# Sequence changes in a two-helix minibinder against Neorickettsia bacterioferritin

A methionine sits amid the greasy part of this site, on a helical surface of the target, bacterioferritin from Neorickettsia. Isoleucines, leucines and a phenylalanine lie around it, and charged residues border the patch. Structures and outcomes here are both computed, the outcomes from how well predicted interfaces score; nothing is measured.

Target: MTTFSSVERLNEALERELLAINQYFIHSKVLKDMGLLNLSEALRSRSIGEMHHADALLERIFSCKGNPKVCYKEMGTCPRSVEKIFEKDRDLELEAISSYRKSIAQFEQNEDFVSSALMRSLLQDEEKHLEWLEQQLSLIQSLGIQQYLVKHG

Starting binder: MSSSSSKEELKAILKFLMSLLDDKEEAFFAFLSQSSSSHGSSHDDDDDSDDDDDDDSDDDDADDRREAVAFIMFHFFFLLKAFLRQLLNQL

The methionine is M51 of the target. In the starting model, binder residues F29 and L32 on the first helix and F74 on the second all rest against it. Binder F71 covers target I21, N22 and F25, while F78 fills a pocket lined by L14, L18, A54, L58 and V70. Around this core, binder D64 and E67 face target K29, K32 and R44, and binder K81 faces D55 and E59. Two binder acids, D22 and E25, lie near target acids E59 and D55. Each trial below changes the current lead, which is at first the starting binder.

## 1. L79→A + R85→K

L79→A + R85→K renders the binder neither more nor less potent at binding the target, by prediction, and the current lead stays as it is. Both positions are on the second helix. L79 touches target V70, and alanine loses that contact. R85 lies against target F62, and lysine, also long and positively charged, still does. The leucine's contact is probably worth little here.

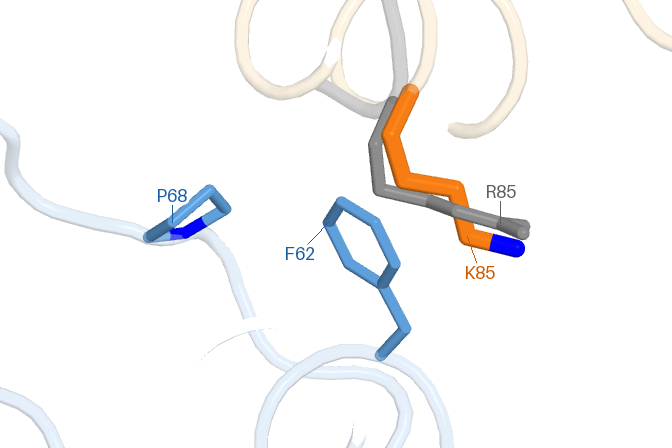
Close-up of R85→K near target F62 and P68, with the old side chain gray, the new one orange and the target's residues blue. Only one of the repeated predictions is pictured each time, with dashes for its possible hydrogen bonds; a bond that most other predictions lack is treated as absent in the text.

## 2. E25→S + F74→W

The E25→S + F74→W variant is thought to leave this binder better able to bind the target, and it becomes the current lead. On the first helix, E25 sits near target D55, a like charge; serine is neutral and makes only slight contact there. On the second helix, F74 covers target I21 and M51, and tryptophan extends that cover to L18 and A54. Less repulsion and a larger aromatic surface are both plausible reasons, but the mutations arrive together and their shares are unknown.

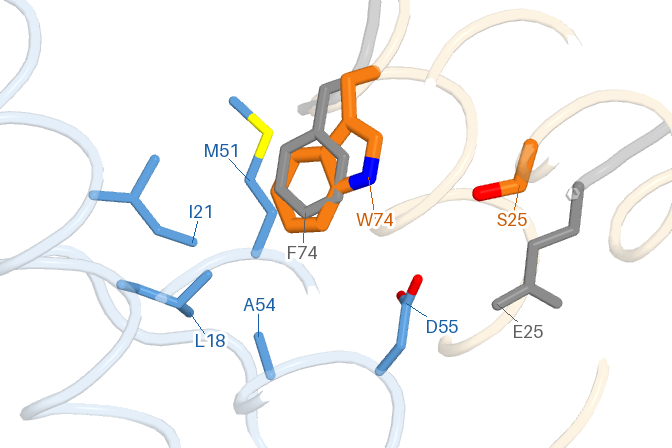
Close-up of F74→W and E25→S, with target L18, I21, M51, A54 and D55.

## 3. F78→L + R85→N

Predicted binding of this binder to the target, given F78→L + R85→N, stays level, so the current lead is kept. F78, on the second helix, fills the pocket of target L14, L18, A54, L58 and V70. Leucine keeps L18, L58 and V70 but loses L14 and A54. R85 touches target F62 and P68; asparagine keeps F62, and its side chain hydrogen-bonds to the backbone of G66. That new bond may offset some of the lost packing.

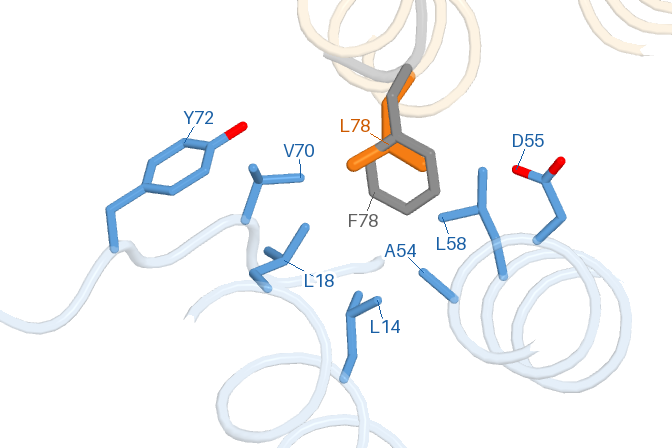
Close-up of F78→L, with target L14, L18, A54, D55, L58, V70 and Y72.

## 4. E67→Y + A82→P

Introduce E67→Y + A82→P and what you get is a large predicted decline in binding; the current lead stands. On the second helix, E67 forms salt bridges with target K29 and R44 and also lies against F25. A82 rests on target P68. The variant's modelled pose is too uncertain for its new contacts to be read. One likely factor is that tyrosine carries no negative charge to pair with K29 and R44. Proline also tends to disrupt a helix, so the two mutations cannot be told apart.

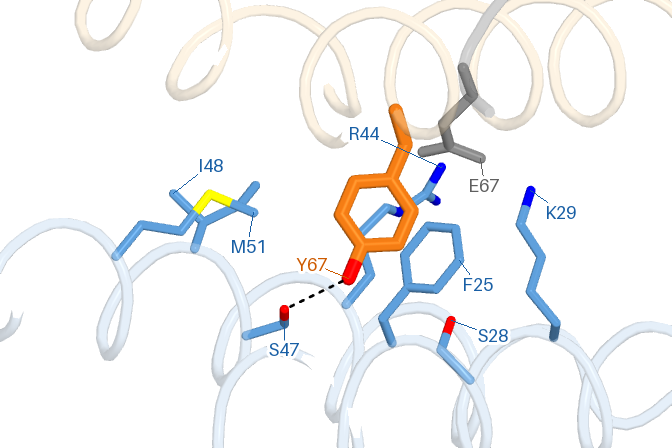
Close-up of E67→Y, with target F25, S28, K29, R44, S47, I48 and M51.

## 5. L32→A + A82→R

Here's what L32→A + A82→R is predicted to do to this binder: it lowers affinity, and the current lead stays. On the first helix, L32 covers target I48 and M51, and its backbone hydrogen-bonds to R44. Alanine keeps that bond and I48 but loses M51. On the second helix, arginine at 82 still meets target P68 and adds L58 and V70. Those additions do not rescue the design, perhaps because the small alanine fills less of the space by M51.

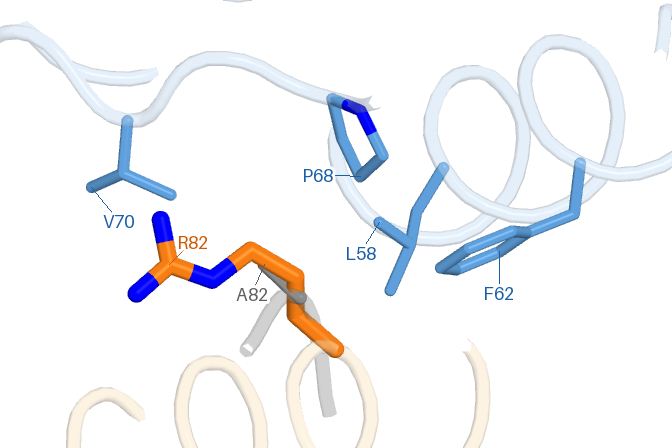
Close-up of A82→R, with target L58, F62, P68 and V70.

## 6. M18→R + F29→I

M18→R + F29→I renders the binder more potent at binding the target, according to the prediction, and this variant becomes the current lead. Both positions are on the first helix. M18 touches target F62; arginine keeps that contact and adds a salt bridge with E59. F29 lies against target I48, M51 and H52, and isoleucine keeps M51 and H52. The new pairing of opposite charges is a reasonable explanation, though the contribution of isoleucine is not isolated.

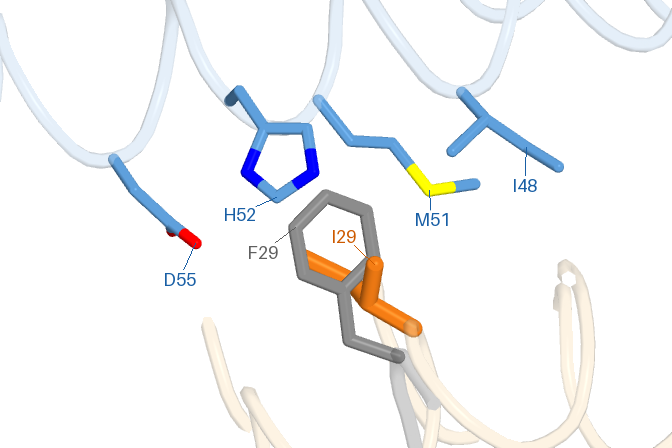
Close-up of F29→I, with target I48, M51, H52 and D55.

## 7. F71→Y + A82→Y

The F71→Y + A82→Y variant is thought to leave this binder far less able to bind the target, so the current lead is unchanged. On the second helix, F71 covers target I21, N22, F25 and M51. Tyrosine hydrogen-bonds to N22 and keeps F25 and M51, but loses I21. Tyrosine at 82 holds target P68 and adds V70. Farther along the helix, binder Q86 and N89 lose hydrogen bonds to the backbone of the target's loop. The bulk at 82 may push this end of the helix away, but F71→Y could equally contribute.

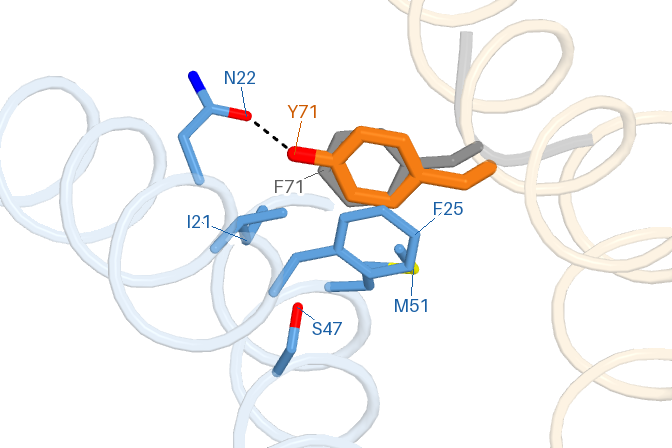
Close-up of F71→Y, with target I21, N22, F25, S47 and M51.

## 8. H75→Y + R85→K

Predicted binding of this binder to the target, given H75→Y + R85→K, drops, and the current lead remains. H75, on the second helix, hydrogen-bonds to target N22 and Y72 and lies against Y72. Tyrosine makes only faint contact with L18, N22 and Y72. Lysine at 85 keeps target F62, loses P68 and gains a salt bridge with E59. The loss of the histidine's hydrogen bonds probably outweighs that gain.

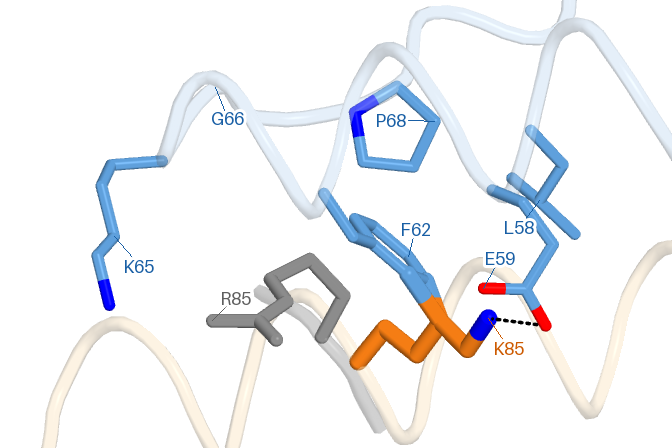
Close-up of R85→K, with target L58, E59, F62, K65, G66 and P68.

## 9. F71→K + F78→H

Introduce F71→K + F78→H and what you get is a large predicted decline in binding; the current lead is retained. Both phenylalanines sit on the second helix and cover greasy target surface: F71 over I21, F25 and M51, and F78 over L14, L18, A54, L58 and V70. The model gives no trustworthy placement for the variant. A charged lysine and a polar histidine likely suit such surfaces poorly, though the trial does not show which mutation costs more.

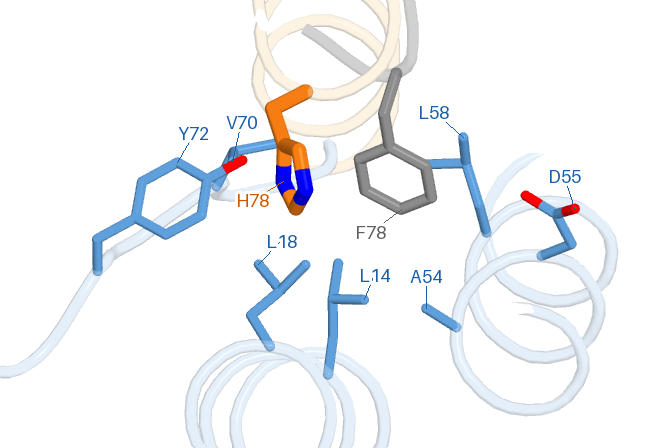
Close-up of F78→H, laid onto the earlier design's pose, with target L14, L18, A54, D55, L58, V70 and Y72.

## 10. F71→Y + A82→E

Here's what F71→Y + A82→E is predicted to do to this binder: it lowers affinity by a wide margin, and the current lead holds. F71 again starts against target I21, N22, F25 and M51, and A82 against P68. The variant's pose is unreliable, so its contacts explain nothing directly. Tyrosine's polar hydroxyl may fit the greasy patch badly, but glutamate at 82 is an equally open suspect.

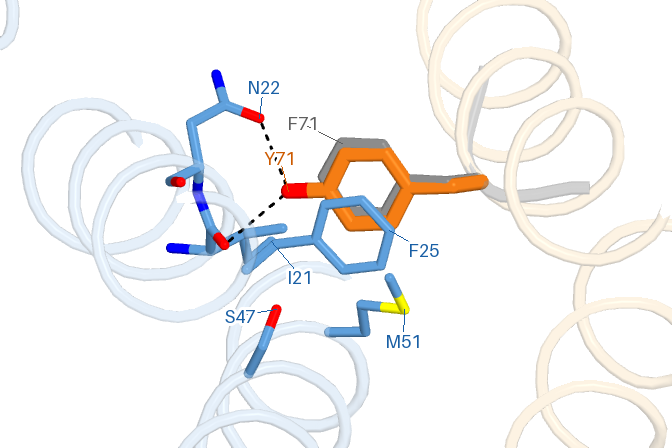
Close-up of F71→Y, with target I21, N22, F25, S47 and M51.

## 11. A82→F + R85→K

A82→F + R85→K renders the binder far less potent at binding the target, by prediction, and the current lead does not change. Phenylalanine at 82 keeps target P68 and adds V70. Lysine at 85 keeps F62, loses P68 and pairs with E59. Elsewhere, binder W74 loses target L18 and A54, and R18 loses F62. The larger side chain at 82 may gain its local contact by disturbing the packing around it.

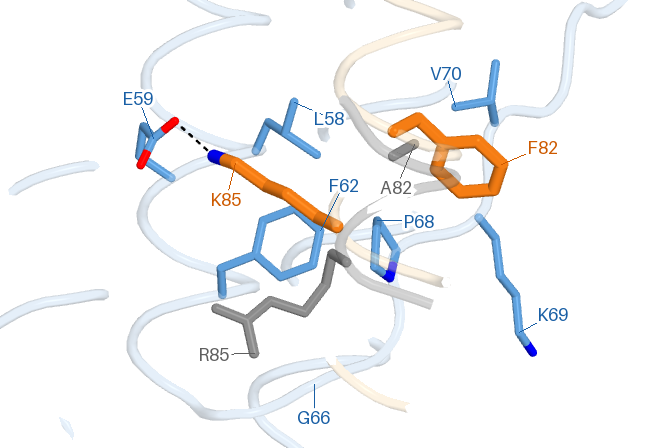
Close-up of A82→F and R85→K, with target L58, E59, F62, G66, P68, K69 and V70.

## 12. E67→D + F78→L

The E67→D + F78→L variant is thought to leave this binder less able to bind the target, and the current lead carries on. Aspartate, one carbon shorter than glutamate, keeps the salt bridges with target K29 and R44 and still touches F25. Leucine at 78 keeps target L18, L58 and V70 but loses L14 and A54. The smaller side chain may fill the pocket less well, yet the same replacement came without a predicted loss in Trial 3, so the cause stays open.

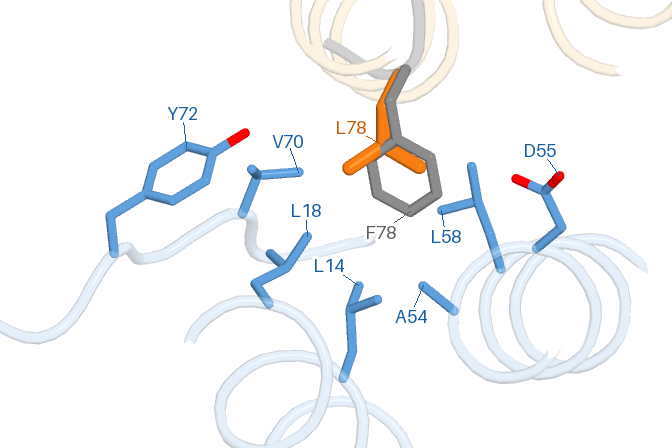
Close-up of F78→L, with target L14, L18, A54, D55, L58, V70 and Y72.

## 13. H75→F + N89→P

Predicted binding of this binder to the target, given H75→F + N89→P, drops, leaving the current lead in place. Phenylalanine at 75 still lies against target Y72 but cannot make the histidine's hydrogen bonds to N22 and Y72. Near the end of the second helix, the N89 side chain hydrogen-bonds to target N67 and to the backbone of K65 and G66; proline keeps only a weak touch on N67. Binder R85 picks up bonds to the K65 and G66 backbone. The net loss of polar contacts is a likely reason, shared between the two positions.

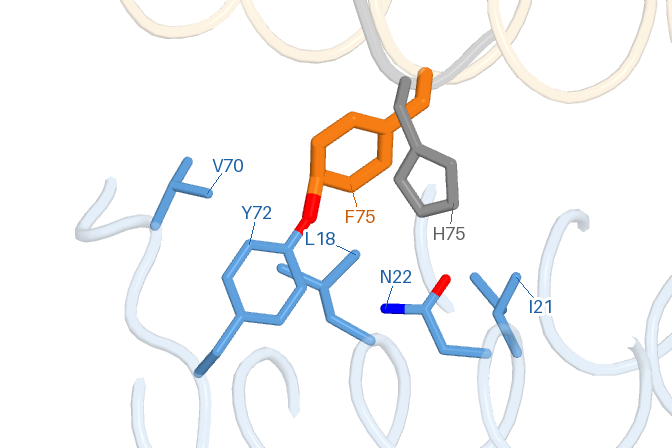
Close-up of H75→F, with target L18, I21, N22, V70 and Y72.

## 14. R18→G + K81→R

Introduce R18→G + K81→R and what you get is a predicted improvement in binding, and this variant becomes the current lead. Glycine at 18, on the first helix, has no steady contact, so the salt bridge with target E59 and the touch on F62 both go. On the second helix, arginine at 81 keeps lysine's salt bridge with D55 and its contact with L58. Binder R85 now pairs with E59 and reaches L58, which may make up for the missing R18. The contacts do not show which mutation brings the gain.

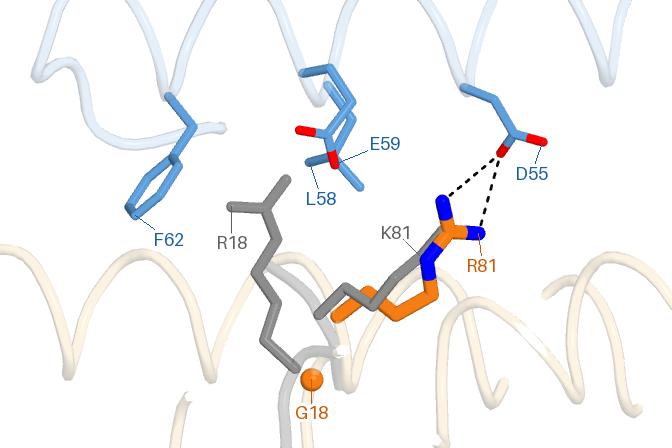
Close-up of K81→R and R18→G, with target D55, L58, E59 and F62.

## 15. G18→R + L79→Q

Here's what G18→R + L79→Q is predicted to do to this binder: it keeps affinity unchanged, and the current lead stays. The restored arginine only grazes target F62 and does not regain its salt bridge with E59. Glutamine at 79 still touches V70, as leucine does. With so little altered at the interface, a level result is unsurprising.

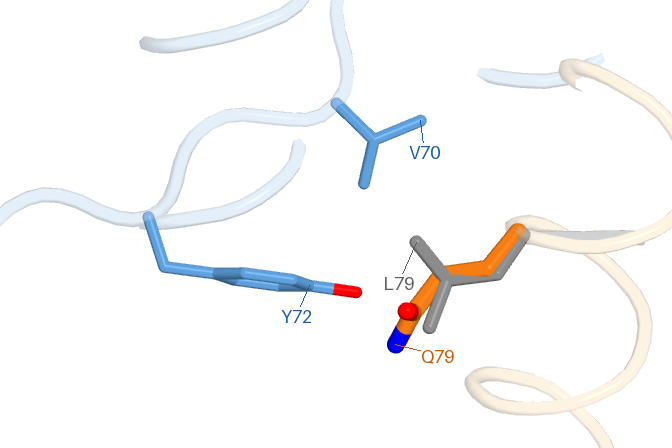
Close-up of L79→Q, with target V70 and Y72.

## The final design

The best design overall is the one from Trial 14. It differs from the start by M18→G, E25→S, F29→I, F74→W and K81→R, and its predicted binding is far better.

Final binder: MSSSSSKEELKAILKFLGSLLDDKSEAFIAFLSQSSSSHGSSHDDDDDSDDDDDDDSDDDDADDRREAVAFIMWHFFFLLRAFLRQLLNQL

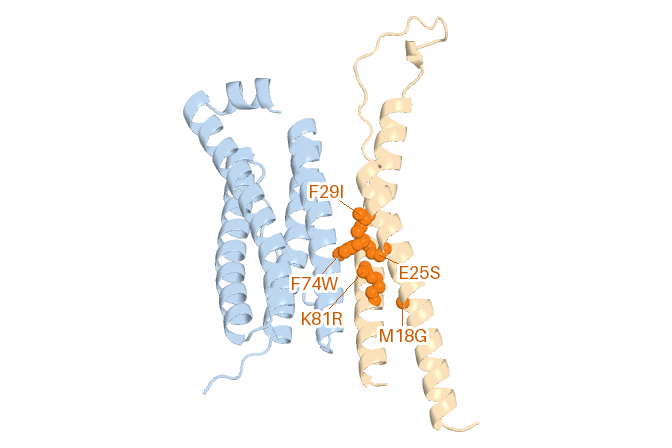
The whole final complex, with the target pale blue, the binder pale orange and the side chains that differ from the start shown as orange spheres.

## What this target wants from a binder

The predictions favor a broad greasy face on the second helix. Position 71 wants phenylalanine against target I21, F25 and M51: tyrosine and lysine both appear only in much weaker variants, always beside another mutation. Position 74 holds tryptophan in the best design. Position 78 suits phenylalanine; leucine gives a level result once and a worse one once, and histidine appears only in a failing pair. On the first helix, isoleucine at 29 and leucine at 32 cover M51.

Around that face, charge and hydrogen bonding matter. Glutamate at 67 answers target K29 and R44, and arginine at 81 answers D55. Histidine at 75 bonds to N22 and Y72, and both aromatic replacements accompany a loss. Arginine at 85 can pair with E59, though lysine and asparagine are each tolerated in one pairing.

Position 82 is best kept as alanine, since every larger replacement tried there coincides with a decline, though never alone. Position 79 looks forgiving, and position 18 does not need a contact. It also seems wise to avoid acids facing target D55 and E59; binder D22 still sits near E59, and no trial tests it.